# Nanobody changes against a Methanosarcina iron binding protein

The target is a putative iron binding protein of the HesB_IscA_SufA family, from Methanosarcina.

Target sequence: MIEVTEKAAVELKTLLEQEGKPGLALRVFVAGVACSGVQYGLALDDEVKEDDVTVESNGIKLVMAKDIEKSFSEGNIDYVEDENGKGFMIRNLGAGGGCGTCGGGCH

Starting nanobody, numbered sequentially along the chain: QVQLVESGGGSVQAGGSLRLSCAASGSTSDLGVMGWFRQAPGKEREGVAALRVDGGTTYYANSVKGRFTVSLDNAKNTVYLQMNSLKPEDTALYYCAASGRRPVNLFEAFLYDYWGQGTQVTVSA

Computed backbone of the complex, before any changes:
């Protein structure tokens, strides 16, 4: 199950208010695949597909494909700040240390 | 598919100005965000400025706020980066990038689908 942290929920609500468009949803999607695993993105989307799943956390509704929802046995969307800037981070916390296809170097 | 072509790079003394252009062609009607990244030798690529095509909201890295301005000419599908008060630290290869989605993180390079080849900006002391 993917969850939205309180920090992230506040920032996402602000973003949705700035966009001001009815029907916008927040979509979790696969942006790429790296050796460390699948890279997920989060985007505004105004189309919900027939096979989408909706997950609600801290007042934020997320949409995603069934395959993606199943990939998150435990995960979250957090908002982080560092010296380089601010941004959202999507974590799949249930992804084990095996890295799937990369072998033993993934600690 | 979208093609991005940057222009306007060059050499300038500190305190000077340059204006970069990025012309987009192809299937540009679906673009959600456009922006500028830069990479100095030996450093990681970093976001500089970006805008949401729908609505025109602009975003800037802290290091360039007040000095750089990003803008879009929708009629020409061209994004501009006006760079004022340039510093030697701004020396880098500047890339135009675009996404067909509307990512919530505008300065994460992996979220951008289309990239230009880059244009060099060199600022001498």
């Amino acid at each position: 199950m993917i969850e939205v942290t309180e920090k992230a929920a506040v920032e996402l609500k602000t973003l949705l208010e700035q966009e001001g468009k009815p029907g916008l949803a927040l979509r979790v999607f696969v942006a790429g695949v790296a050796c460390s695993g699948v890279q997920y993105g989060l985007a505004l989307d105004d189309e919900v597909k027939e096979d989408d799943v909706t997950v609600e956390s801290n007042g934020i509704k997320l949409v995603m494909a069934k395959d993606i929802e199943k990939s998150f046995s435990e995960g979250n969307i957090d908002y982080v700040e560092d010296e380089n800037g601010k941004g959202f981070m999507i974590r799949n916390l249930g992804a084990g240390g095996g890295c799937g296809t990369c072998g033993g170097g993934c600690h | 598919q979208v093609q991005l072509v940057e222009s306007g790079g060059g050499s300038v003394q500190a305190g000077g100005s340059l204006r970069l252009s990025c012309a987009a062609s192809g299937s540009t009607s679906d673009l959600g965000v456009m922006g500028w990244f830069r990479q100095a030798p030996g450093k990681e690529r970093e976001g500089v400025a970006a805008l949401r095509v729908d609505g025109g909201t602009t975003y800037y890295a802290n290091s360039v706020k007040g000095r750089f301005t990003v803008s879009l000419d929708n009629a020409k599908n061209t994004v501009y980066l006006q760079m004022n008060s340039l510093k030697p630290e701004d020396t880098a290869l500047y890339y135009c990038a675009a996404s067909g989605r509307r990512p919530v993180n505008l300065f994460e390079a992996f979220l951008y689908d289309y990239w230009g080849q880059g244009t060099q900006v060199t600022v001498s002391a």

Nothing here is measured in a lab: the structures are predicted, and a computed score decides each outcome.

## Step 1: G55R and T57R

Problem: The binder's G55 and T57, in CDR2, make no steady contact with the target. What happens when both become arginine?

Solution: The pair is predicted to stabilize the complex, and this design becomes the template for further changes. R55 hydrogen bonds to the backbone of target E19, and R57 rests against target Q18. The longer side chains probably let CDR2 reach this helix.

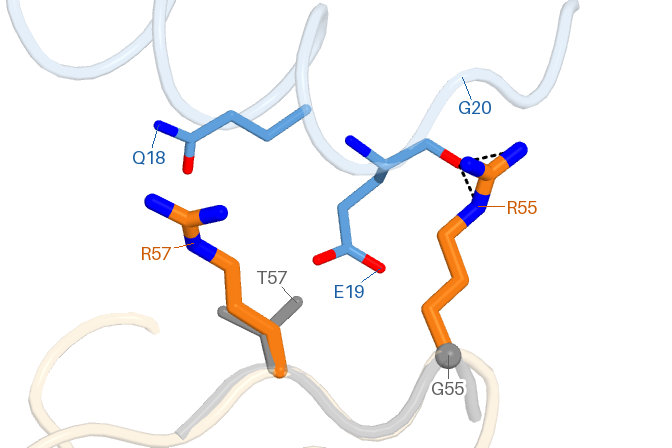
Binder changes G55R and T57R beside target Q18, E19 and G20, with old side chains gray, new ones orange and target residues blue. The close-ups each come from a single predicted structure, whose polar contacts are dashed; some don't hold up in repeat predictions, and the text doesn't count them.

## Step 2: R52L, P103Y and N105L

Problem: In the binder, R52 forms a salt bridge with target E19, P103 grazes target L42 and A43, and N105 touches target F88 and hydrogen bonds to its backbone. How do leucine, tyrosine and leucine fare?

Solution: They are computed to be highly unfavorable, so the template stays. The model finds no reliable pose. Losing two polar contacts may matter, since leucine's side chain can make neither.

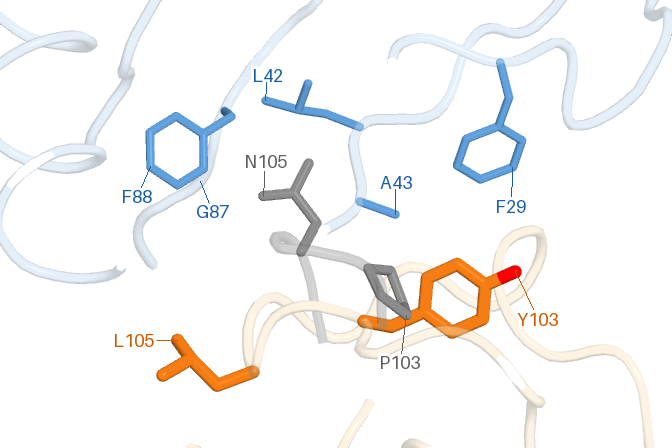
Binder changes P103Y and N105L, overlaid on the template's pose near target F29, L42 and F88.

## Step 3: D54R and R102I

Problem: Binder D54 pairs with target K21 but lies near the like-charged E19. In CDR3, R102 meets target L44 through side chain and backbone, pairs with D46 and sits near K21. What do arginine at 54 and isoleucine at 102 do?

Solution: The design is far inferior by the score and is dropped. I102 keeps the L44 contacts, but R54 faces the positive K21. Giving up both salt bridges may be the cost.

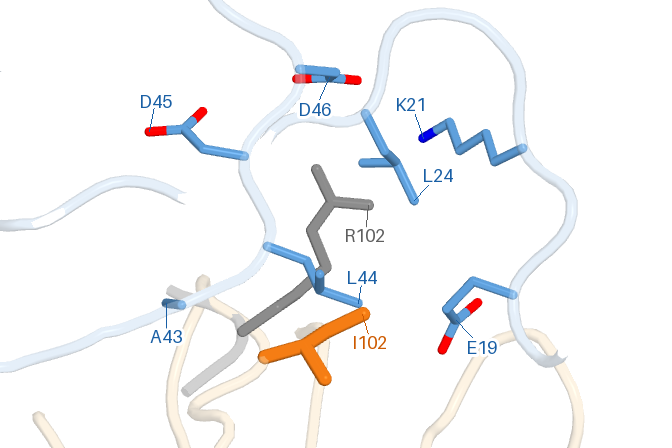
Binder change R102I near target K21, L44 and D46.

## Step 4: R102P and F110L

Problem: Binder R102 contacts target L44 and D46, while F110 lies against target A31 and Q39. What follows from proline and leucine here?

Solution: They are expected to hurt badly, and the template stands. L110 keeps both partners, but P102 holds only the backbone hydrogen bond to L44. Binder R101 trades target F29 for A43 and D45, and V104 loses target L15, suggesting that CDR3 sheds useful hydrophobic contact.

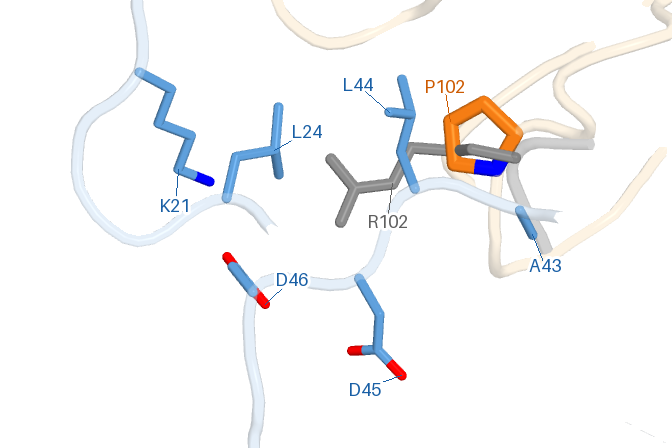
Binder change R102P near target L44, D45 and D46.

## Step 5: D54R and P103L

Problem: Binder D54 sits between target E19 and K21, and P103 only brushes target L42 and A43. How does arginine at 54 do alongside leucine at 103?

Solution: This combination is computed to be favorable and becomes the template. R54 hydrogen bonds to the E19 backbone and lies along K21, while L103 reaches target F29. Binder R102 loses its salt bridge to target D46. Added hydrophobic contact and relief of repulsion near E19 plausibly outweigh the lost charge pairs.

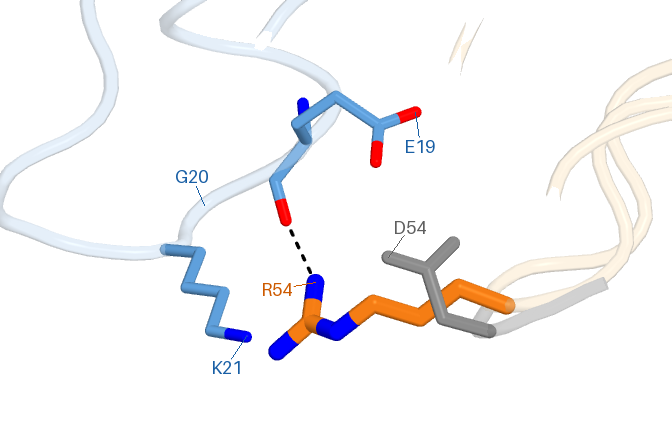
Binder change D54R beside target E19, G20 and K21.

## Step 6: R54Q, R57Y and L103R

Problem: Binder R54 contacts target E19 and K21, R57 now hydrogen bonds to target Q18, and L103 rests on target F29. What if they become glutamine, tyrosine and arginine?

Solution: The changes are predicted to destabilize the complex greatly and are discarded. No dependable pose emerges, so the cause is uncertain, though a charge may suit the F29 surface poorly.

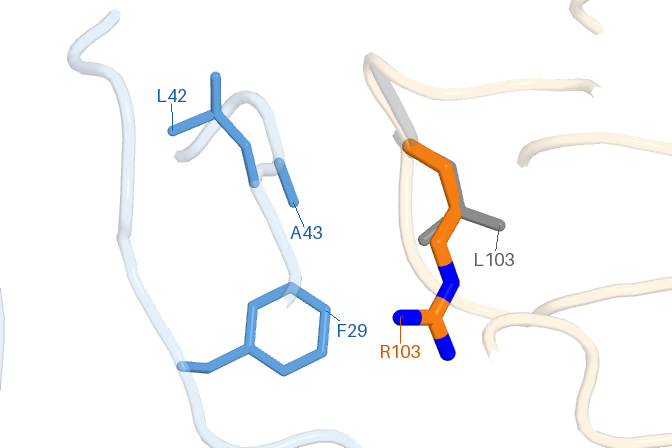
Binder change L103R near target F29, L42 and A43.

## Step 7: R101L, R102V and N105T

Problem: Binder R101 touches target F29 and A43 near the positive R27, R102 holds target L44, and N105 bonds to the target's F88 backbone. How do leucine, valine and threonine compare?

Solution: By the score they are much inferior, leaving the template in place. L101 keeps F29 but loses A43, and V102 keeps L44. T105 still touches F88 but bonds to target L42 instead. The missing hydrogen bond to F88 may contribute.

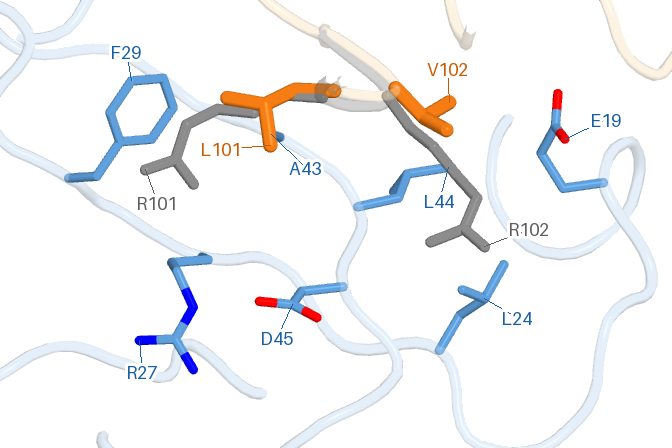
Binder changes R101L and R102V near target R27, F29 and L44.

## Step 8: R57G and V104Y

Problem: Binder R57 bonds to target Q18. V104 nestles among target L15, L42, A43, L44 and F88, with a backbone hydrogen bond to L42. What do glycine at 57 and tyrosine at 104 bring?

Solution: The result is computed to be strongly unfavorable and is set aside. G57 loses Q18. Y104 reaches further, to target L12 and L26, but binder R54 loses its contacts and N105 its bond to F88. The large ring may push its neighbors out of position.

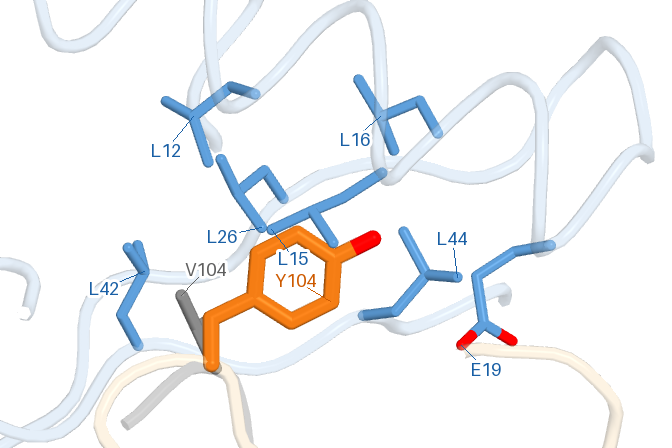
Binder change V104Y among target L12, L15, L26, L42 and L44.

## Step 9: R102Y, L103E and N105G

Problem: Binder R102, L103 and N105 contact target L44, F29 and F88, respectively. What is the effect of tyrosine, glutamate and glycine?

Solution: They are expected to hurt severely, and the template is kept. No pose is trustworthy. A charge beside F29 and the missing side chain at 105 are both plausible causes.

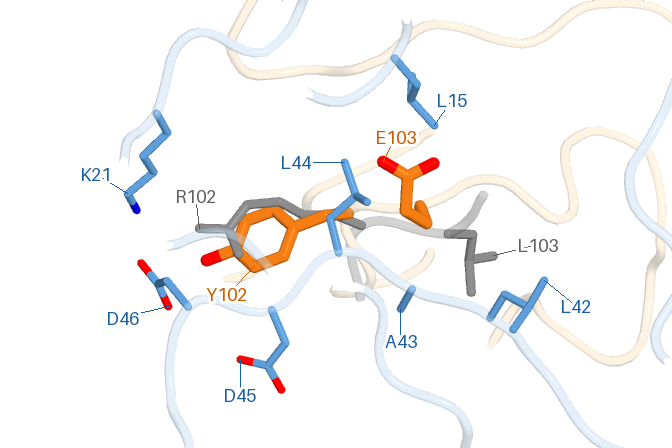
Binder changes R102Y and L103E, overlaid on the template's pose near target L42, A43 and L44.

## Step 10: R101I, R102Y and F110S

Problem: Binder R101 lies on target F29 and A43, R102 on L44, and F110 on A31 and Q39. How do isoleucine, tyrosine and serine perform?

Solution: Strong destabilization is predicted, so none is kept. Y102 adds a hydrogen bond to target E19, but I101 loses A43 and S110 has no steady contact. Serine is probably too small to cover the patch under the ring.

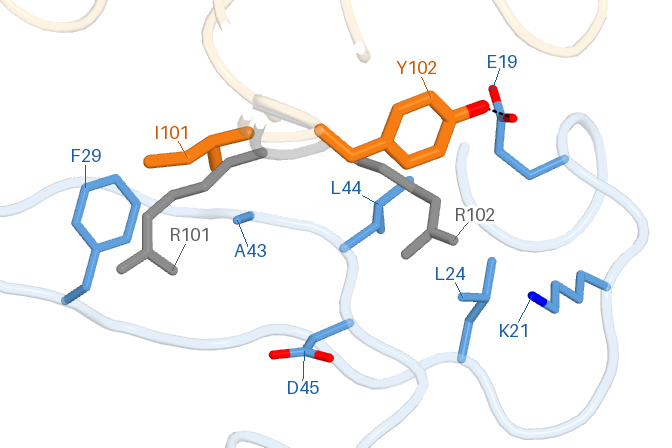
Binder changes R101I and R102Y near target E19, F29 and L44.

## Step 11: R57K and R102P

Problem: Binder R57 bonds to target Q18, and R102 grips target L44 close to K21. What happens with lysine and proline?

Solution: The pair is inferior by the score, and the template remains. P102 keeps both L44 contacts, while K57 hardly reaches Q18. Positive charge alone seems insufficient at 57, though proline may share the blame.

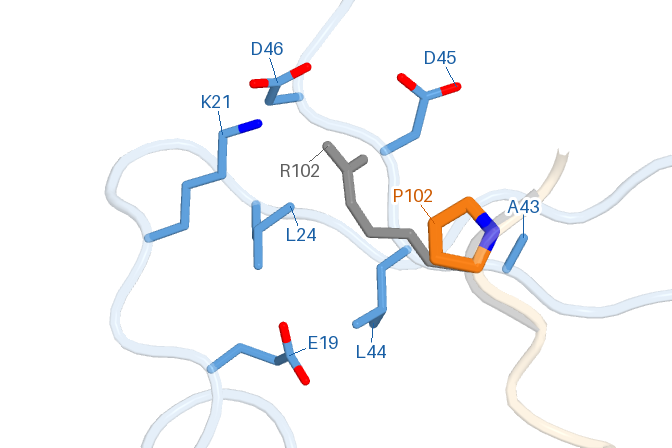
Binder change R102P near target E19, K21 and L44.

## Step 12: V104W and N105F

Problem: Binder V104 occupies the hydrophobic pocket around target L15, L42 and L44, and N105 bonds to the target's F88 backbone. How do tryptophan and phenylalanine fare?

Solution: They are computed to be very unfavorable and are not carried forward. The model cannot place the binder with confidence. Two large rings may crowd the site, and phenylalanine lacks asparagine's hydrogen-bonding amide.

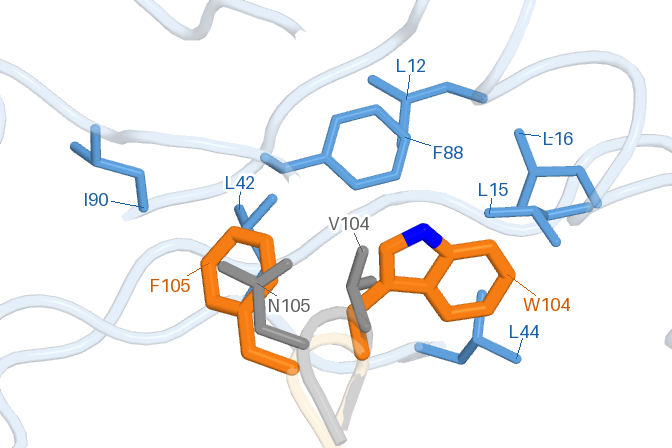
Binder changes V104W and N105F near target L15, L42 and F88.

## Step 13: L103I and N105G

Problem: Binder L103 leans on target F29, and N105 on target F88. What do isoleucine and glycine do there?

Solution: These changes are expected to hurt, so the template holds. I103 only skims F29, G105 has no steady partner, and binder V104 loses target L44. Binder R102 regains its salt bridge with target D46, which apparently cannot make up for the looser fit.

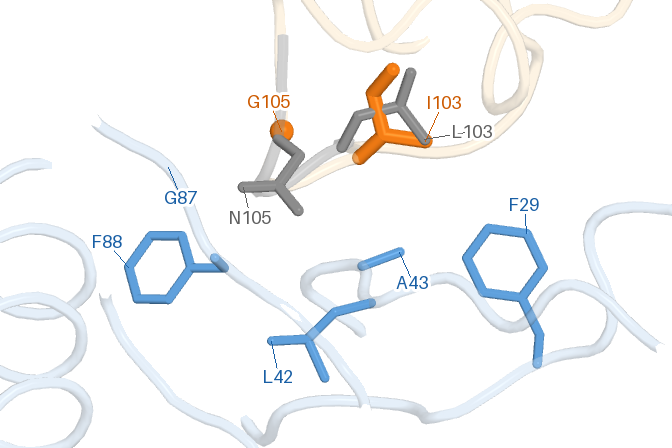
Binder changes L103I and N105G near target F29, L42 and F88.

## Step 14: R52L and L103V

Problem: Binder R52 now rests on target L15, and L103 on target F29. What comes of leucine at 52 and valine at 103?

Solution: The design is far inferior by the score and is left behind. V103 still meets F29, but L52 loses L15 and only grazes target E19. Binder R54 and N105 lose their hydrogen bonds to target E19 and F88, suggesting that the shorter side chains shift both loops.

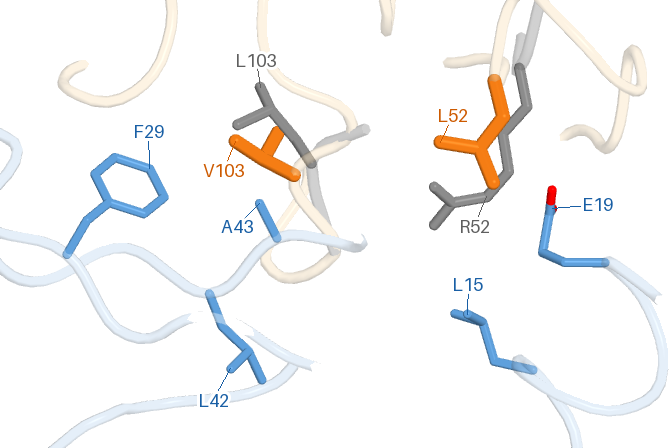
Binder changes R52L and L103V near target L15, E19 and F29.

## Step 15: R54D, R55E and L103F

Problem: Binder R54 and R55 both bond to the target's E19 backbone, and L103 touches target F29. How do aspartate, glutamate and phenylalanine compare?

Solution: They are predicted to destabilize the complex sharply, and the template is unchanged. D54 has no steady contact, E55 sits near the like-charged E19, and F103 meets target A43 instead of F29. Repulsion probably unsettles CDR2, where R57 also loses its bond to target Q18.

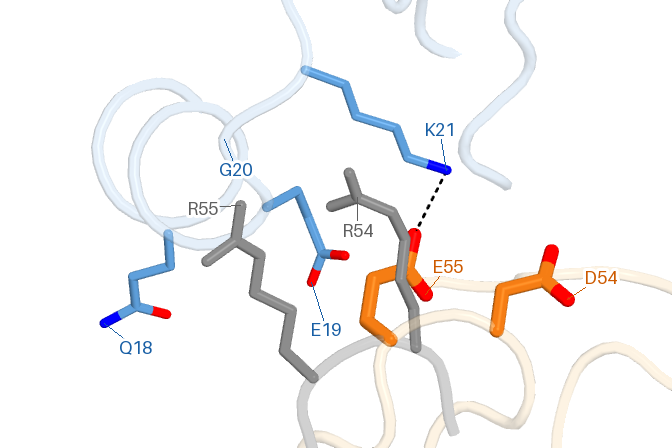
Binder changes R54D and R55E beside target Q18, E19 and K21.

## Step 16: R57I, R102I and L111E

Problem: Binder R57 bonds to target Q18, R102 holds target L44 near K21, and L111 brushes target F29, A31, Y40 and G41. What do two isoleucines and a glutamate do?

Solution: Together they are expected to help, giving a new template. I57 stays against Q18, and binder Y59 takes over the hydrogen bond. I102 touches target E19 and L44 without a charge near K21. E111 meets G41 and bonds to the target's L42 backbone.

R102I is also part of the losing step 3, so its value may depend on its neighbors, or the other changes may supply the gain.

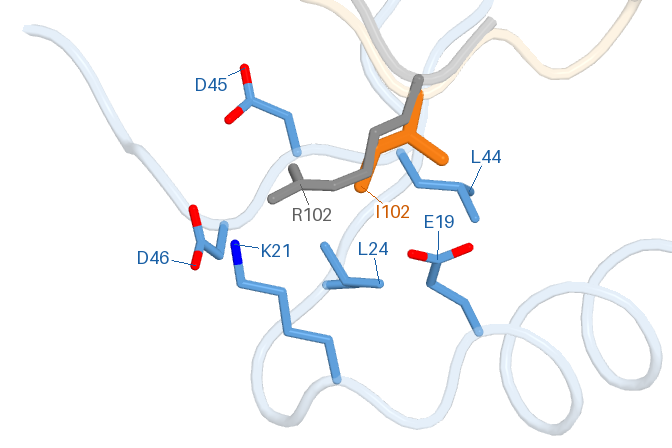
Binder change R102I near target E19, K21 and L44.

## Step 17: I57V and E111D

Problem: Binder I57 rests on target Q18, and E111 contacts target G41 and L42. What if each is shortened by one carbon?

Solution: The effect is computed to be roughly neutral, and the template stays. V57 scarcely touches Q18, D111 trades its contacts for target F29, and binder F110 gains target G32. The hydrogen bond from 111 to L42 therefore seems dispensable.

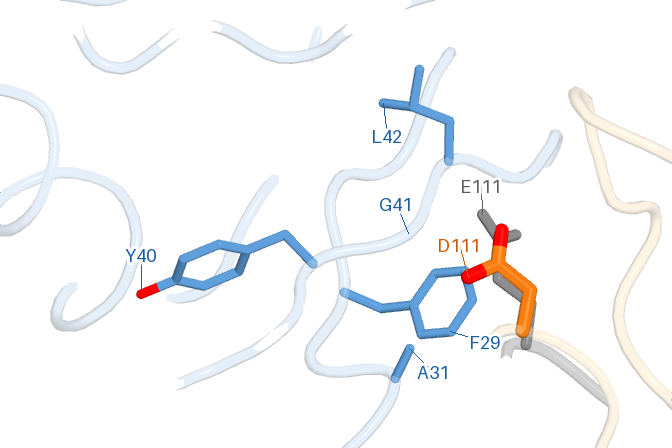
Binder change E111D near target F29, G41 and L42.

## What this target wants from a binder

The best design comes from step 16 and carries D54R, G55R, T57I, R102I, P103L and L111E. It is far superior to the start by the score, with a confidently predicted interface.

Final sequence: QVQLVESGGGSVQAGGSLRLSCAASGSTSDLGVMGWFRQAPGKEREGVAALRVRRGITYYANSVKGRFTVSLDNAKNTVYLQMNSLKPEDTALYYCAASGRILVNLFEAFEYDYWGQGTQVTVSA

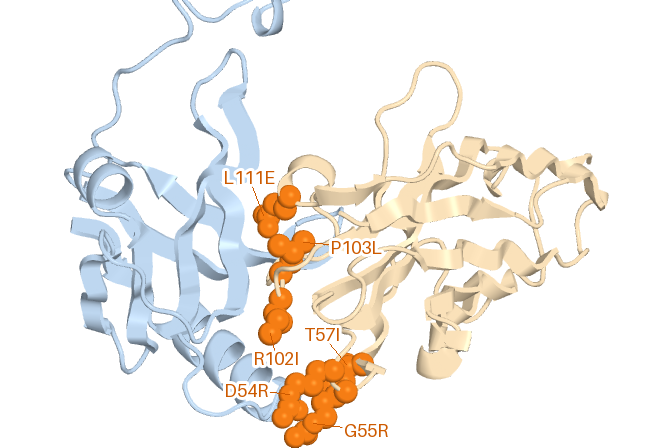
The final complex, with the target pale blue, the binder pale orange and side chains that differ from the start as orange spheres.

Every step combines changes, so preferences at single positions are inferences.

The predictions favor a CDR3 that lies along the target's strands, with binder positions 102 and 104 making backbone hydrogen bonds to target L44 and L42. They favor a compact valine at 104, leucine at 103 against target F29, and asparagine at 105 for the target's F88 backbone. Binder R101 and F110 are best retained over target F29 and A43, and A31 and Q39, respectively. Isoleucine suits 102 in the final setting, and either acidic residue is tolerated at 111.

In CDR2, the predictions favor arginine at 52, 54 and 55 near the target's helix, with R54 against target E19 and K21. Isoleucine or valine serves at 57, and in the best design Y59 bonds to target Q18.

They disfavor designs with large rings at 104, charges at 103, proline at 102, replacements for N105, or acidic residues at both 54 and 55 beside target E19.